Client: The site on my target, a bacterial LysR family transcriptional regulator, has a lone phenylalanine amid helices rich in leucine and valine.

Target sequence: MDNGDGHWENGVADLTDLNAFLQVARSQGFRQAARESGISSSALSDAVKRLEDQLGVRLFNRTTRSVLMTDAGRLLLERTAPAFAEVASALNEVKSSRGRTSG

Starting binder, a 74-residue minibinder: PSDKELFRRILKSLITKPPDSPETRALAKELYEAIVEKSKDDPIMQEVLRRNKKRAEENPYVVLAIYFRYRARQ

In silico complex, binder last:
Amino acid sequence: MDNGDGHWENGVADLTDLNAFLQVARSQGFRQAARESGISSSALSDAVKRLEDQLGVRLFNRTTRSVLMTDAGRLLLERTAPAFAEVASALNEVKSSRGRTSG
Amino acid sequence: PSDKELFRRILKSLITKPPDSPETRALAKELYEAIVEKSKDDPIMQEVLRRNKKRAEENPYVVLAIYFRYRARQ
Repeated sequence: MDNGDGHWENGVADLTDLNAFLQVARSQGFRQAARESGISSSALSDAVKRLEDQLGVRLFNRTTRSVLMTDAGRLLLERTAPAFAEVASALNEVKSSRGRTSG
Repeated sequence: PSDKELFRRILKSLITKPPDSPETRALAKELYEAIVEKSKDDPIMQEVLRRNKKRAEENPYVVLAIYFRYRARQ
């Protein structure tokens, strides 16, 4: 059994797949993303494919030599990446003021 | 619907509907409220939620980032 679709409460599995997409998009390729993340190219490709299947759209065009984002991939990147940066900035303020260093 | 299902629906709505879609906004509000309830004992998450409440109400993409951090702390 492949652990089904719920062993990570589904939300965690979806986040892993979304994170893989974002890493590939930022690095402009599966090999570069693998190098930067420490996750294998095949694992990143599998995660992106699962995300594509769940969303019912392709996020990349897969040719023999290139990986190009589709319009849907571009929208997903553009709409999620800035919001993640905004939340990260707010979290850094909480950590520095609330005792990440002094406990 | 569960917070996991709300997350999936928001992702799909983001790539199939306009960014100001009422459906996407409603899903984001439901997810935000679910996170608030489920993280009541986590002061870091409560501060993240408080600091981003207005943004999350105006921008459903913010709630996805909050959810990502919430799940990472599980």

Consultant: That is the target's F84. Every structure and binding effect we discuss is computed, and none is measured.

Client: What do F7D and L14I do together, in the binder's first helix?

Consultant: The starting binder has no reliable pose, so neither original residue has known partners. Computed binding goes down. The candidate also fails to settle, leaving no contacts to explain why.

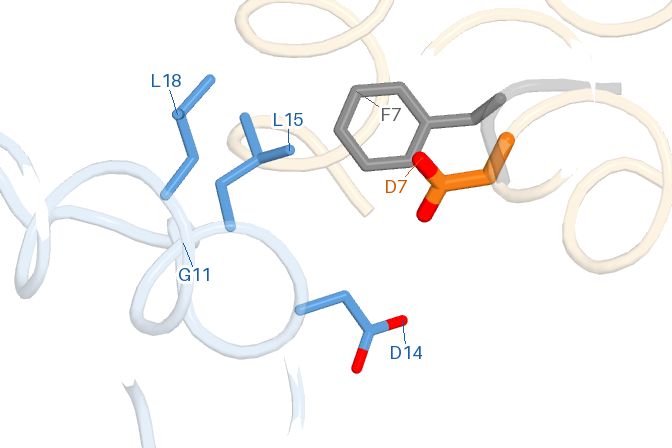
F7D near the target's D14, L15 and L18, with the old side chain gray, the new one orange and target residues blue. These views use one predicted model apiece and draw its polar contacts as dashes; only those that persist from model to model count as bonds in the text.

Client: And A65V with F68D, in the fourth helix?

Consultant: Their original partners are likewise unknown. Predicted binding is unchanged. V65 meets the target's L15 and V87, and D68 meets L15, but we keep the starting sequence.

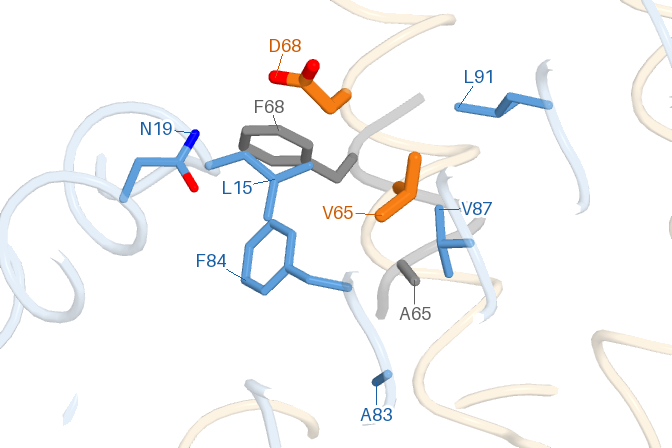
A65V and F68D with the target's L15, F84 and V87.

Client: What about K4G with Y67F?

Consultant: Again, there are no dependable contacts beforehand. The pair is predicted to be tolerated. F67 rests on the target's L15, while G4 has no steady partner.

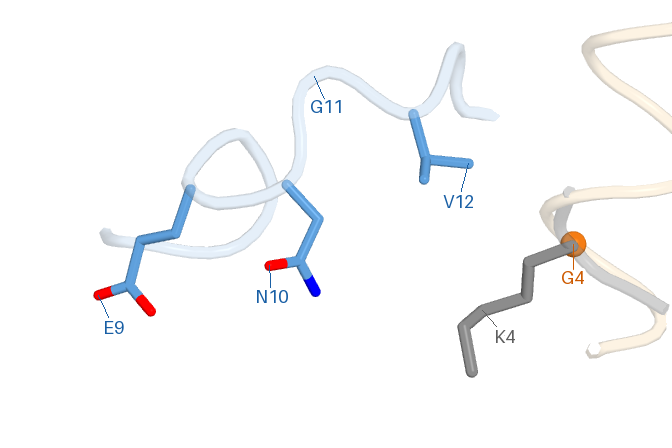
K4G near the target's N10, G11 and V12.

Client: I44L in the third helix, with R69F in the fourth?

Consultant: Neither position can yet be placed against the target. Computed binding stays level, and the pose remains uncertain, so this says little about either position.

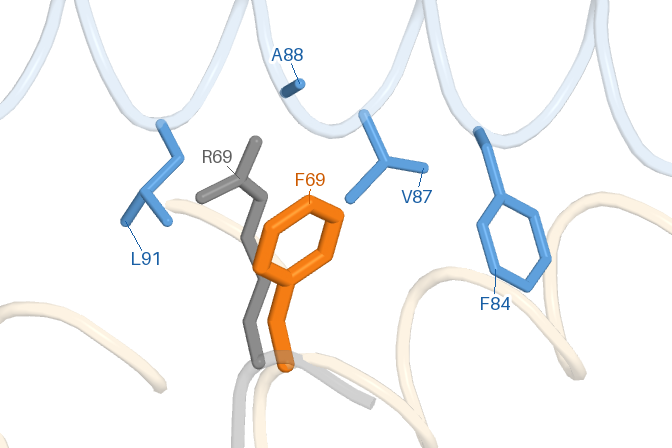
R69F near the target's F84, V87, A88 and L91.

Client: How about N52F, in the third helix?

Consultant: N52 has no established partner. Predicted binding is greatly improved. The binder now takes a defined pose, with F52 against the target's E86, V87 and A90. Replacing a small polar amide with an aromatic ring probably covers this largely nonpolar patch and anchors the helix. This becomes the parent sequence.

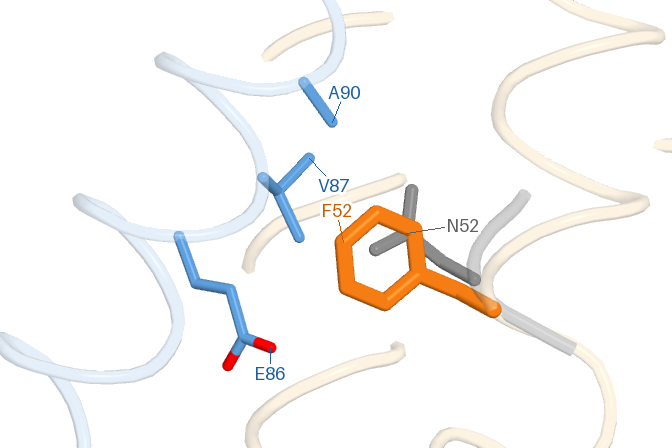
N52F with the target's E86, V87 and A90.

Client: From there, I44A with I66V?

Consultant: I44 lies against the target's V94, K95 and R98, and I66 against V87. Shrinking both is predicted to be tolerated. A44 only grazes its neighbours, while V66 still reaches V87, so the extra bulk seems dispensable. The parent sequence stays.

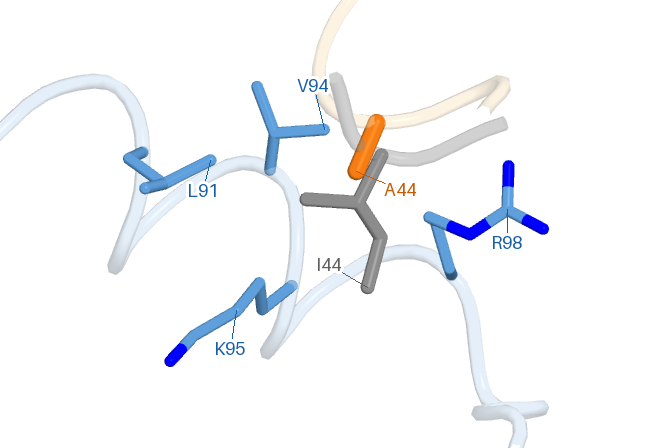
I44A with the target's L91, V94, K95 and R98.

Client: E47I, in the third helix?

Consultant: E47 leans on the target's V94. Computed binding holds steady. Isoleucine touches the same valine, suggesting that glutamate's carbon stem already provides enough contact.

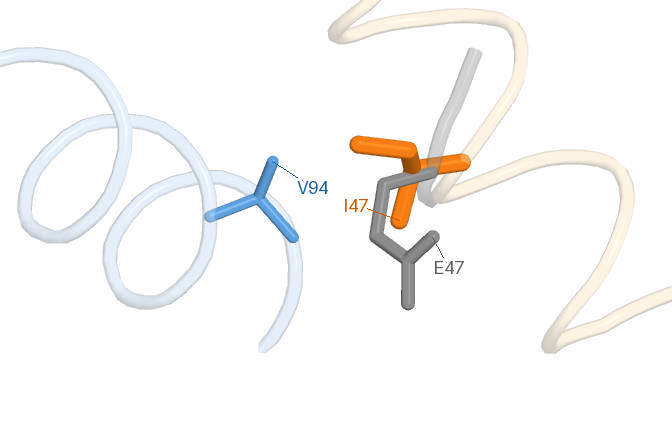
E47I beside the target's V94.

Client: And R8K, in the first helix?

Consultant: R8 sits against the target's D14. Predicted binding is unchanged. Lysine keeps both the contact and the positive charge, plausibly making the two interchangeable here.

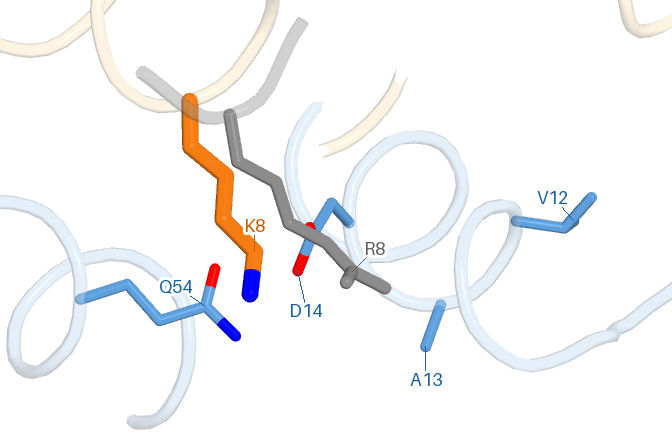
R8K with the target's D14 and Q54.

Client: What happens with I15M and L64W?

Consultant: I15, in the first helix, touches the target's L55 and V57, while L64, in the fourth, meets F84. Computed binding goes down sharply. M15 now reaches the target's L55, A72 and L76, and W64 leaves F84 for L18, L76 and T80. The binder's R69 gains V87, but its K12 loses L55. The bulky tryptophan may force a poorer fit, though neither substitution can be blamed separately.

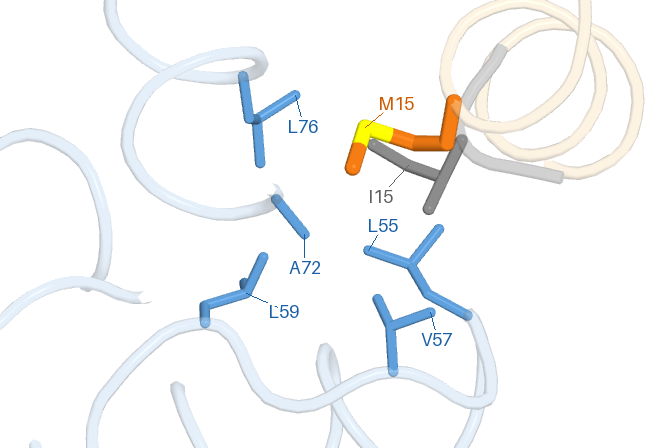
I15M with the target's L55, V57, A72 and L76.

Client: R69I on its own?

Consultant: R69 lies on the target's A88 and L91. The substitution is predicted to be tolerated. I69 covers V87 and L91. Elsewhere, the binder's R73 is no longer close to the target's similarly charged K95, but its R8 loses D14. These effects may cancel, and we keep the parent sequence.

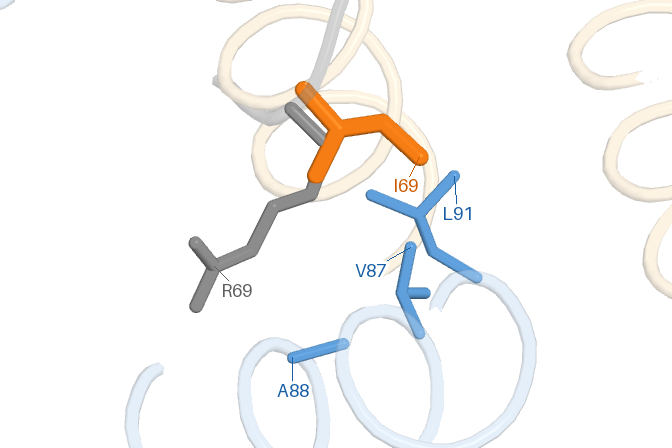
R69I with the target's V87, A88 and L91.

Client: What does L64I do?

Consultant: L64 is a partner of the target's F84. Computed binding barely moves. Isoleucine stays on the ring, presumably because it matches leucine in size and nonpolar character.

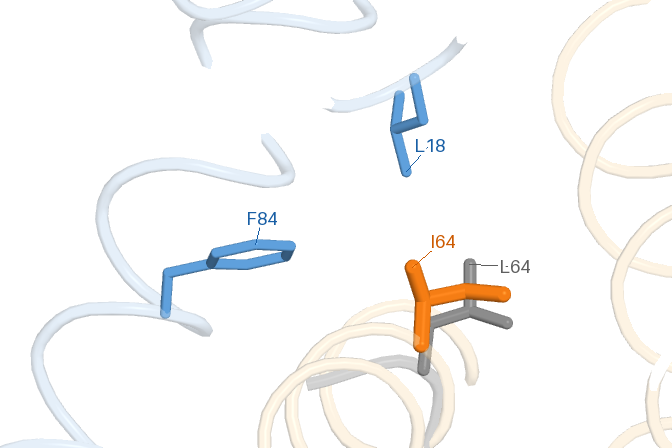
L64I with the target's L18 and F84.

Client: P43E, at the start of the third helix?

Consultant: P43 touches the target's R98. Predicted binding is unchanged. E43 forms a salt bridge with that arginine, but such a pair, if exposed, may only repay the cost of displacing water.

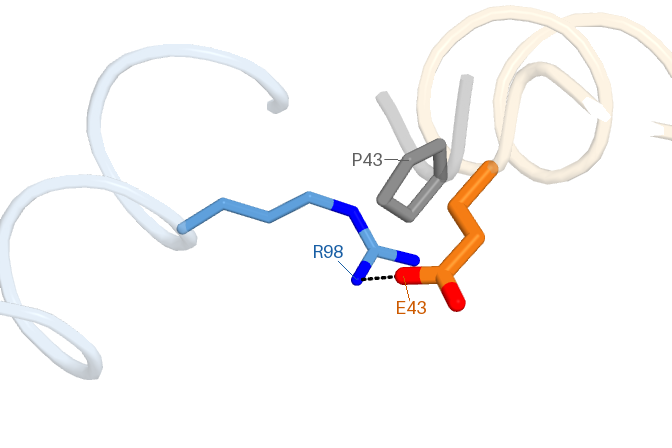
P43E beside the target's R98.

Client: And A65L with Y67F?

Consultant: A65 nestles against the target's A83, F84 and V87, and Y67 rests on L15. The pair is predicted to be severely damaging, and the binder loses its defined pose. Leucine may be too large for alanine's space. That remains an inference, since the earlier candidates with V65 or F67 carried other substitutions and had no well-placed parent to disrupt.

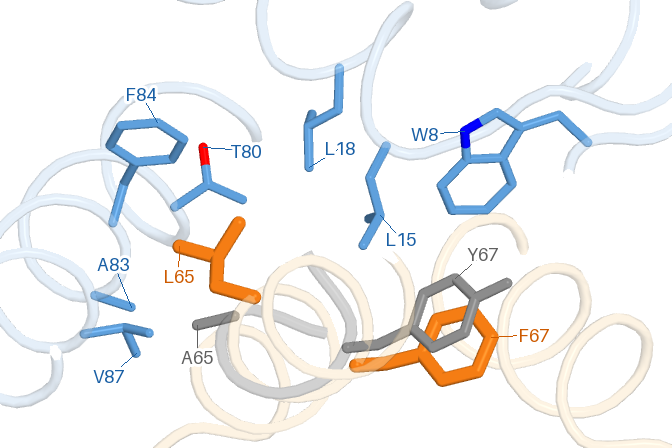
A65L and Y67F with the target's L15, A83, F84 and V87.

Client: What about L11K, in the first helix?

Consultant: L11 contacts the target's L18 and L55. Predicted binding is reduced. K11 instead hydrogen-bonds to the target's Q54, while the binder's F7, R8 and K12 lose the target's L18, D14 and L55, respectively. A polar bond apparently cannot replace leucine's fit in this greasy patch.

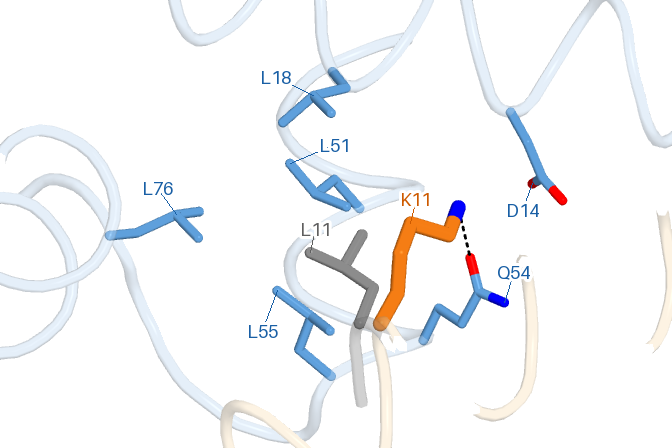
L11K with the target's L18, Q54 and L55.

Client: And L11F?

Consultant: That replaces the same leucine against the target's L18 and L55. Computed binding goes down. F11 keeps both and adds L76, yet the binder's F7, R8 and K12 lose the same contacts as with lysine. The position seems to need leucine's shape as well as its nonpolar character.

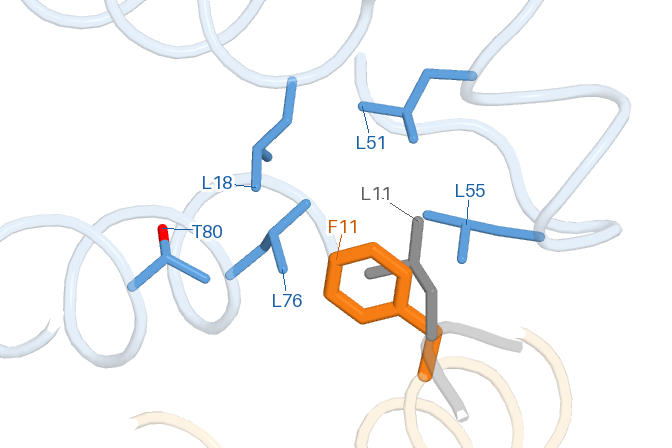
L11F with the target's L18, L55 and L76.

Client: How does F68S with R69Y fare?

Consultant: F68 spans the target's L15, N19 and F84, while R69 touches A88 and L91. Together they are predicted to be tolerated. S68 retains only F84, and the binder's F7 loses the target's L18. Y69, however, hydrogen-bonds to the F84 backbone and lies across F84, V87, A88 and L91. One ring may compensate for losing the other. The parent sequence stays.

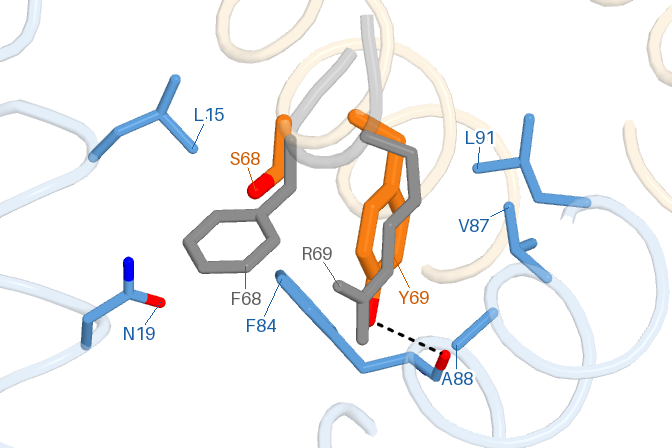
F68S and R69Y with the target's L15, N19, F84 and L91.

Client: Y61S with R69I, both in the fourth helix?

Consultant: Y61 hydrogen-bonds to the target's R79 and rests against R79 and T80, while R69 meets A88 and L91. The combination is predicted to be advantageous. S61 hydrogen-bonds to the R79 backbone, and the binder's K17 gains a bond to R79 through its own backbone. I69 covers the target's V87 and L91. The binder's R8 and A65 lose the target's D14 and A83, and its R73 is clear of K95.

R69I alone made no difference, which points to Y61S, alone or with its help. Serine probably leaves room for the neighbouring loop to approach R79. Both substitutions enter the parent sequence.

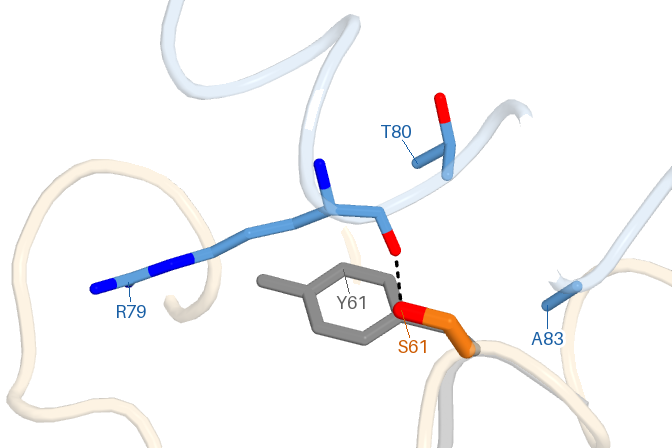
Y61S with the target's R79, T80 and A83.

Client: And R73Q, near the binder's C-terminus?

Consultant: R73 has no steady target partner in this parent sequence. Predicted binding is unchanged. Q73 just brushes the target's L91 and K95, and there is probably little repulsion left to remove. We keep arginine.

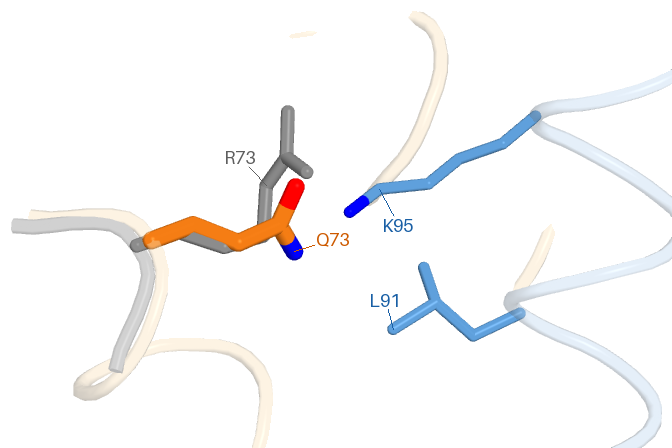
R73Q with the target's L91 and K95.

Client: Which design is best overall?

Consultant: The one carrying N52F, Y61S and R69I. Its predicted binding is far better than the starting binder's, and its modelled interface is confident.

Final sequence: PSDKELFRRILKSLITKPPDSPETRALAKELYEAIVEKSKDDPIMQEVLRRFKKRAEENPSVVLAIYFIYRARQ

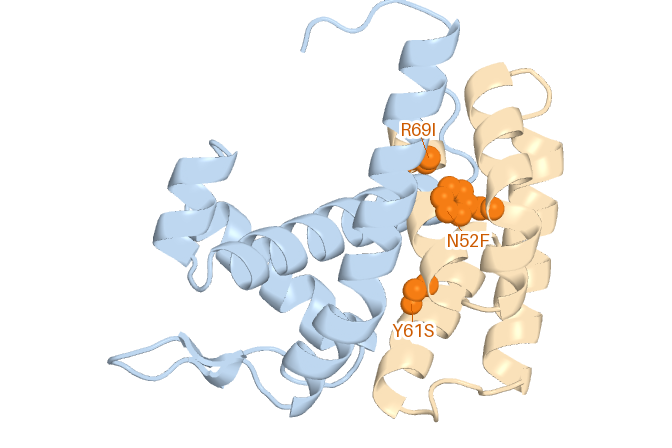
The final complex, with the target pale blue, the binder pale orange and side chains that differ from the start as orange spheres.

Client: So what does this target want from a binder?

Consultant: The predictions favor well-fitted nonpolar side chains along its helices. Above all, they favor phenylalanine at binder position 52, against the target's E86, V87 and A90. Leucine suits position 11, against the target's L18, L55 and L76, with the binder's I15 alongside. Around the target's F84, they support leucine or isoleucine at 64 and keeping alanine at 65, with the binder's F68 and I69 extending the contact, though those two allow alternatives.

Polar contacts complete the modelled interface. A small serine at 61 accompanies backbone hydrogen bonds at the target's R79. The binder's R51 and R55 form salt bridges with the target's E93 and E86, although no candidate tests them.

The predictions argue against lysine or phenylalanine at 11, and against the enlarging pairs I15M with L64W and A65L with Y67F. Positions 8, 43, 44, 47, 66 and 73 accept the substitutions tried without computed gain, so an added salt bridge or greasy contact is not enough in itself.